# Mutational analysis of a minibinder against a carboxymuconolactone decarboxylase-like protein

The target was a bacterial carboxymuconolactone decarboxylase-like domain-containing protein.

Target sequence: MDEEKKLELARRITDALPAPEEIRDDWGKMIVDTVLPLGVWSREGLSARDRSLITIAALTALYRPNELKLHMARGLDNGLSRSEISEVVIHMAIYGGFPVAVEGMHIAKQVFDEQS

Starting binder: HERRLTAEEAEREIDEAAEEILEEFVEELEELKREAGGDPDKVPPDAASLAFNEALFKTDDAKAEILRRI

Predicted structure:
Amino acid sequence: MDEEKKLELARRITDALPAPEEIRDDWGKMIVDTVLPLGVWSREGLSARDRSLITIAALTALYRPNELKLHMARGLDNGLSRSEISEVVIHMAIYGGFPVAVEGMHIAKQVFDEQS
Amino acid sequence: HERRLTAEEAEREIDEAAEEILEEFVEELEELKREAGGDPDKVPPDAASLAFNEALFKTDDAKAEILRRI
Repeated sequence: MDEEKKLELARRITDALPAPEEIRDDWGKMIVDTVLPLGVWSREGLSARDRSLITIAALTALYRPNELKLHMARGLDNGLSRSEISEVVIHMAIYGGFPVAVEGMHIAKQVFDEQS
Repeated sequence: HERRLTAEEAEREIDEAAEEILEEFVEELEELKREAGGDPDKVPPDAASLAFNEALFKTDDAKAEILRRI
């Protein structure tokens, strides 16, 4: 993607999600770059499996059920077991709170039932 | 139907998929703004955050699928 197109998209984004004028173009470009495959997931420092573990933990604790369902399914594809996904949700009961872990378990059951 | 890809072909397909997903994301933000009466200060932050996360997840999905074919 060339820089003119990136700036055009950045401005369309910040027309709908306002940012201070002094950072608007840079912020919009950072949003564009985050969607582009700039490679957090492709960095060698953690495996895709370990990144899925972290993502499932974060989404459980942040109470993001739609995204959690997607990433639990991806976690299985990235090599996590059903047991490991369940243990992440259990662990988040301590740090994210019992209500988010209850919802996380419901989503895990849905994902596992759809796998069969 | 789908053949194995070279690394260069996969990179191009990933870039094309990400650009399409990004355009869809921007169009969704513009729709949210229209639903807010054209006032960006009325765009619900949670709706905008959901749209952004969907774009990230779609891009990660597309990348994983394309890389599997190398």

All structures and binding outcomes described here were computed, and none was measured.

## Target V35, P37 and L70

The binder mutant L22H/F57Y was predicted to bind far more weakly than the starting design, which remained the current lead. In binder helix 1, L22 had rested against target M1, V32, V35 and L36, while F57 in helix 2 had met target E67 and L70. The mutant could not be placed reliably on the target. A polar histidine may suit that hydrophobic patch poorly, but the two mutations were not separated.

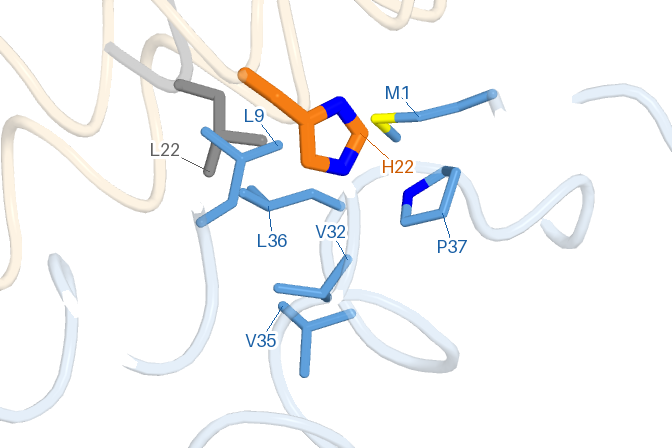
L22H near target M1, V32, V35 and L36, with the old side chain gray, the new one orange and target residues blue. Dashes in these pictures mark polar contacts in a single prediction; only those that persist from model to model count as bonds in the text.

A18W, in helix 1, scored below the current lead and was dropped. Alanine had touched target P37, and tryptophan reached L36 as well. However, the binder shifted, and although contacts formed elsewhere, its I14, L22 and F25 parted from target P37, V35 and I31, respectively. The large ring probably did not fit the original arrangement.

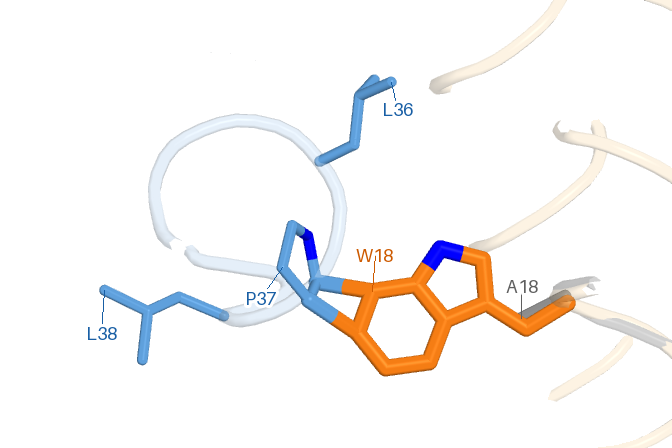
A18W near target L36 and P37, with the old binder laid onto the new pose.

K63L, in helix 2, left predicted binding about the same and was not kept. Lysine had only grazed target P37, whereas leucine lay against both P37 and S42. These and other added contacts brought no evident benefit.

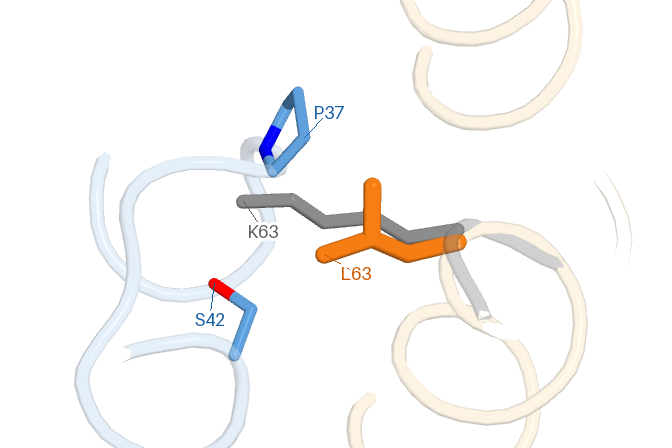
K63L near target P37 and S42, with the old binder laid onto the new pose.

L50I was predicted to bind far more tightly and became the current lead. This helix 2 leucine had made no lasting target contact, and isoleucine only brushed target N66 and L70. Nearby, binder D46 and S49 gained hydrogen bonds to target N66 and E67, respectively. The β-branched side chain may have helped seat this part of the helix against the polar patch.

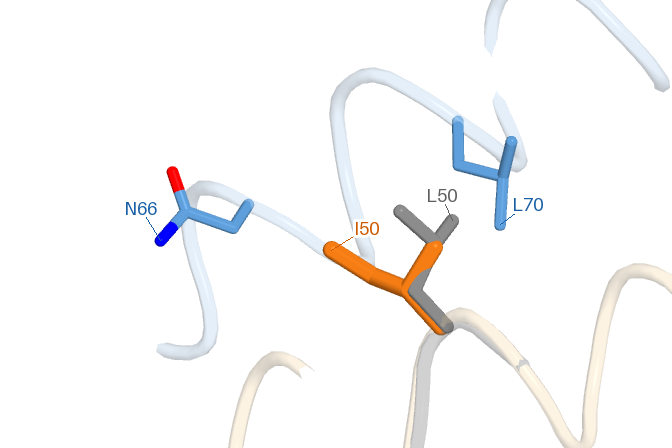
L50I near target N66 and L70, with the old binder laid onto the new pose.

## The binder loop and target R74

P40L was computed to be strongly unfavorable and was discarded. Proline, in the binder's connecting loop, had rested on target A16 and P18. Leucine also reached target L17, but binder A48, S49 and N53 lost packing against target L17, E67 and H71, respectively. The extra bulk may have disturbed the seating of helix 2.

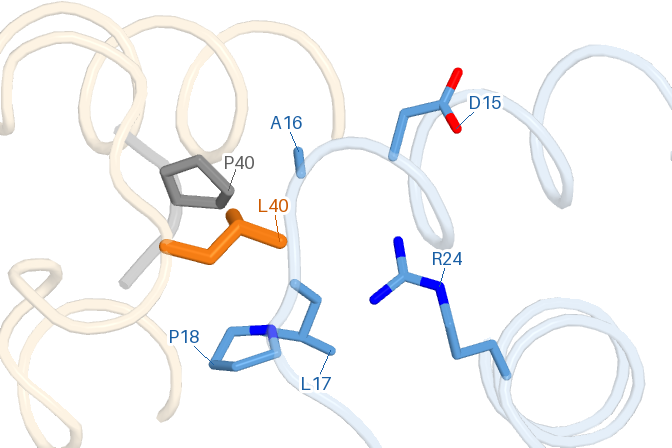
P40L beside target A16, L17 and P18.

D60A outperformed the current lead in silico and was carried forward with L50I. The helix 2 aspartate had formed a salt bridge with target R74, which alanine hardly reached. The contacts did not explain the gain, although a salt bridge does not always repay the cost of stripping water from its charges.

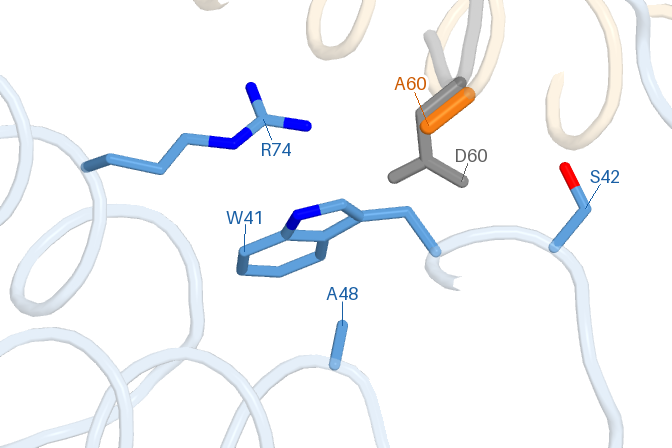
D60A beside target W41 and R74.

## The hydrophobic surface and its edges

D15V/F52A was predicted to bind more weakly and was not retained. In helix 1, D15 had lightly touched target P37, and in helix 2, F52 had covered target I31, T34 and V35. Neither replacement held a steady contact. Lost hydrophobic coverage at position 52 was a plausible cause, though not tested alone.

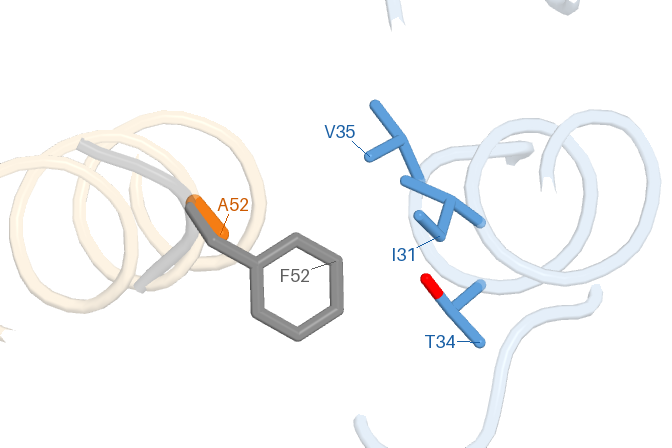
F52A beside target I31, T34 and V35.

L22F scored far below the current lead and was rejected. Leucine had fitted against target M1, L9, V32 and V35, whereas phenylalanine met L9, I13, V32 and L36. Binder A48, F52 and A55 lost their respective contacts with target L17, T34 and V35. Hydrophobicity alone thus seemed insufficient, perhaps because the larger ring held helix 2 away.

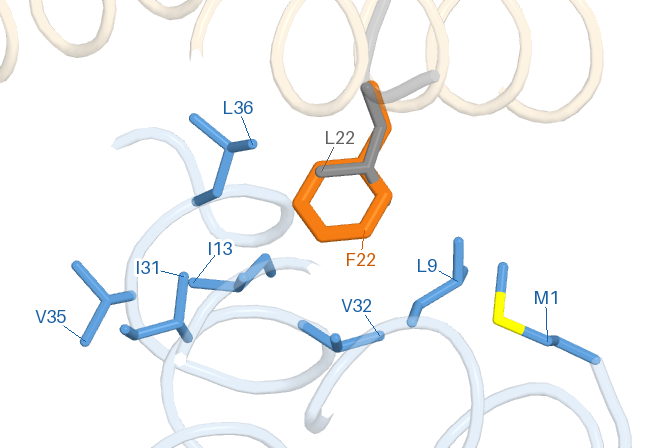
L22F among target M1, L9, I13, V32, V35 and L36.

K33N/N53R was predicted to destabilize the complex greatly and was set aside. In helix 1, K33 had touched target A16 and hydrogen-bonded to the target D15 backbone. In helix 2, N53 had lain against target H71 and hydrogen-bonded to it. The mutant gave no dependable bound structure. Shortening the first side chain or lengthening the second could each have broken a polar contact.

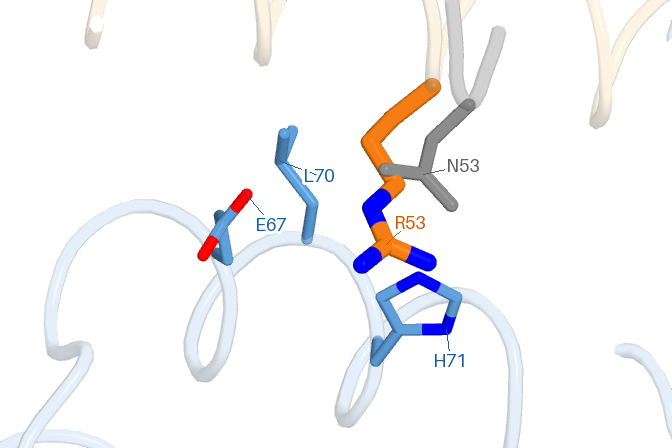
N53R beside target E67, L70 and H71.

L29P/P40A underperformed by a wide margin in silico and was dropped. In helix 1, L29 had spanned target I13 and L17, but proline kept only L17. Alanine at position 40 preserved the loop's contacts with target A16 and P18. Because proline lacks the amide hydrogen needed within a helix, L29P was the likelier cause.

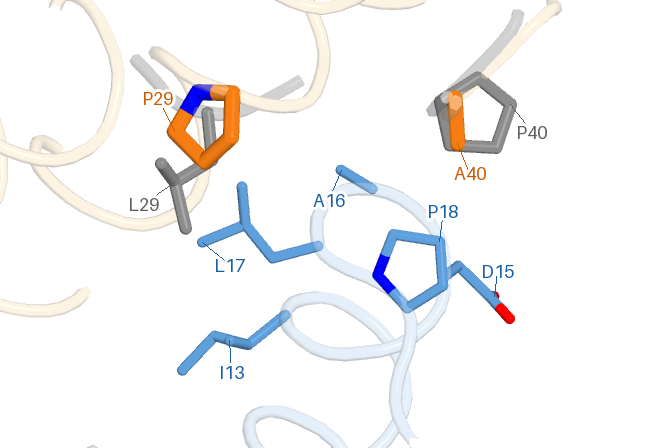
P40A and L29P near target I13, A16, L17 and P18.

F52L/L56M was predicted to stabilize the complex and joined L50I/D60A in the current lead. L52 only skimmed target I31, T34 and V35, where phenylalanine had packed, and M56 kept leucine's contacts with target T34, V35 and W41. Binder F25 and T59 gained contacts with target V35, and binder F57 with target W41, while binder V26 lost target L9. A smaller residue beside a flexible methionine may have let neighbors settle closer, but neither mutation could be credited alone.

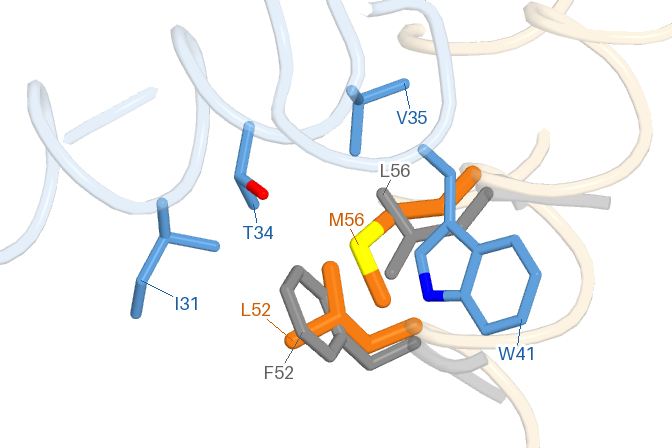
L56M and F52L beside target I31, T34, V35 and W41.

## Target R12 to P18

E30W scored about level with the current lead and was not adopted. The helix 1 glutamate's salt bridge with target R12 gave way to a hydrogen bond with that residue's backbone and packing against target D15 and A16. Binder E23 also came near the like-charged target E8. Gains and losses may have cancelled.

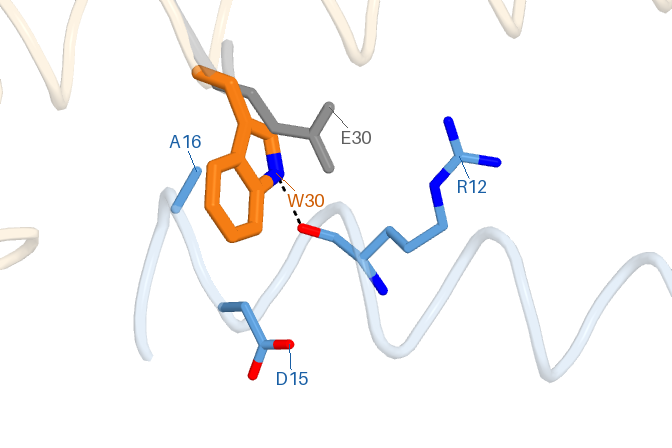
E30W beside target R12, D15 and A16.

E8A/P40A was computed to be roughly neutral and was not kept. Binder position 8, in helix 1, had no persistent target contact with either side chain, and A40 retained proline's contacts with target A16 and P18. This tolerance of alanine further implicated L29P in the earlier loss.

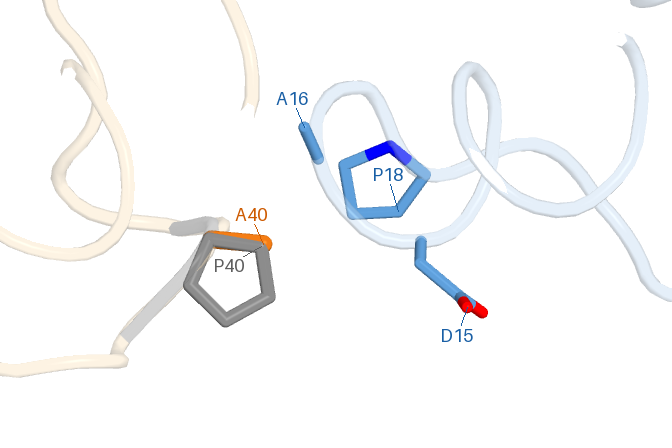
P40A beside target A16 and P18.

L29V made little difference to predicted binding, so the current lead stood. Valine touched target A16 and L17 in place of I13 and L17. Binder V26 and L52 gained packing against target L9 and T34, respectively, while binder F25 and M56 lost target V35. The site appeared to accept a smaller aliphatic residue.

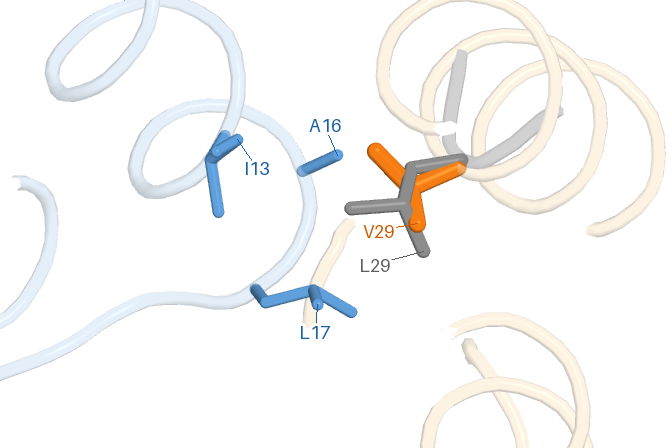
L29V beside target I13, A16 and L17.

## The binding face of helix 1 and its surroundings

E19I/F25D was predicted to bind much more weakly and was discarded. Isoleucine kept glutamate's contact with target M1 and added K5. F25 had lain against target I13, I31 and V35, whereas aspartate engaged none of them. Binder E23 also lost its salt bridge with target R12. Removing the ring seemed the more damaging change.

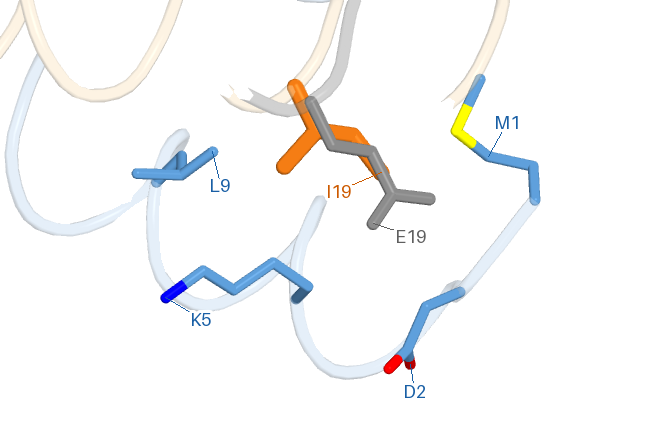
E19I beside target M1 and K5.

L22K/S49E was computed to be highly unfavorable and was rejected. Lysine retained target M1 and V32 but lost leucine's contacts with L9, V35 and L36. In helix 2, serine's hydrogen bond to target E67 was replaced by a salt bridge with target R64, with the new carboxylate close to the negative E67. Charge in a hydrophobic site, repulsion or both could have been responsible.

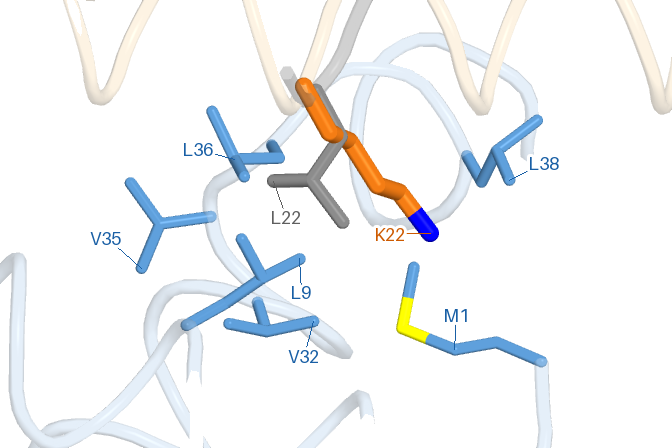
L22K among target M1, L9, V32, V35 and L36.

F25D alone scored far below the current lead and was not retained. The contacts with target I13, I31 and V35 again disappeared, and binder L22 lost target M1. This mutation was therefore sufficient for a large predicted loss without E19I, probably because a short, charged side chain cannot cover that nonpolar surface.

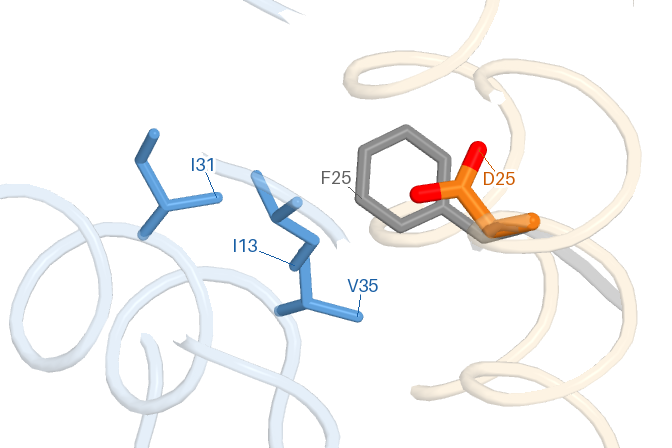
F25D beside target I13, I31 and V35.

L29V/D41N performed about as well as the current lead in silico and was not adopted. Valine again exchanged target I13 for A16 while keeping L17. Binder loop position 41 made only glancing contact with target P18 as either aspartate or asparagine, suggesting that its charge mattered little.

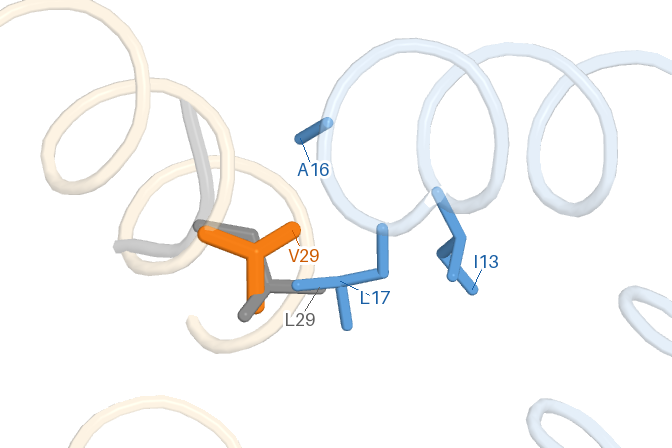
L29V near target I13, A16 and L17.

## What the target favors

The best design overall was L50I/F52L/L56M/D60A. It had a confidently modelled interface and was predicted to bind far more tightly than the starting binder.

Final binder: HERRLTAEEAEREIDEAAEEILEEFVEELEELKREAGGDPDKVPPDAASIALNEAMFKTADAKAEILRRI

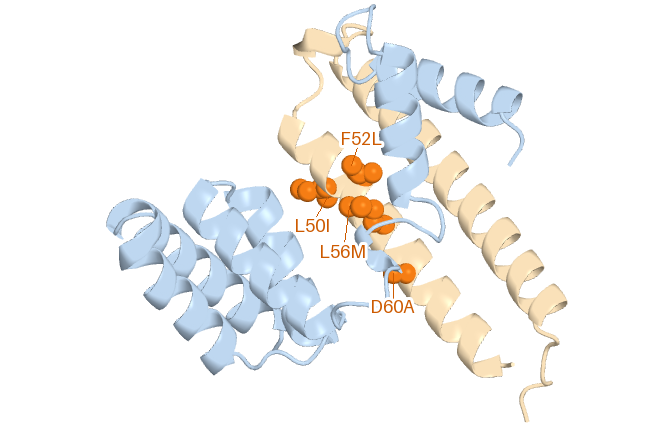
The final complex, with the target pale blue, the binder pale orange and side chains that differ from the start as orange spheres.

The predictions favored closely fitted hydrophobic side chains over target I13, L17, I31, V32, V35 and L36. On binder helix 1, this meant leucine at 22, phenylalanine at 25 and leucine or valine at 29. Compact residues were preferred nearby: alanine at 18, and proline or alanine at loop position 40.

On helix 2, the predictions favored L52 and M56 as a pair near target T34, V35 and W41, isoleucine at 50, and alanine over aspartate at 60. Binder D46, S49 and N53 supplied modelled hydrogen bonds to target N66, E67 and H71, respectively, although their individual contributions were not isolated.

The predictions disfavored added bulk at binder positions 18, 22 and 40, and aspartate at 25. Paired mutations also argued, less conclusively, against polar or charged residues at 22, proline at 29, glutamate at 49 and alanine at 52. A new contact or salt bridge did not by itself improve predicted binding, which seemed to depend more on keeping both helices well seated.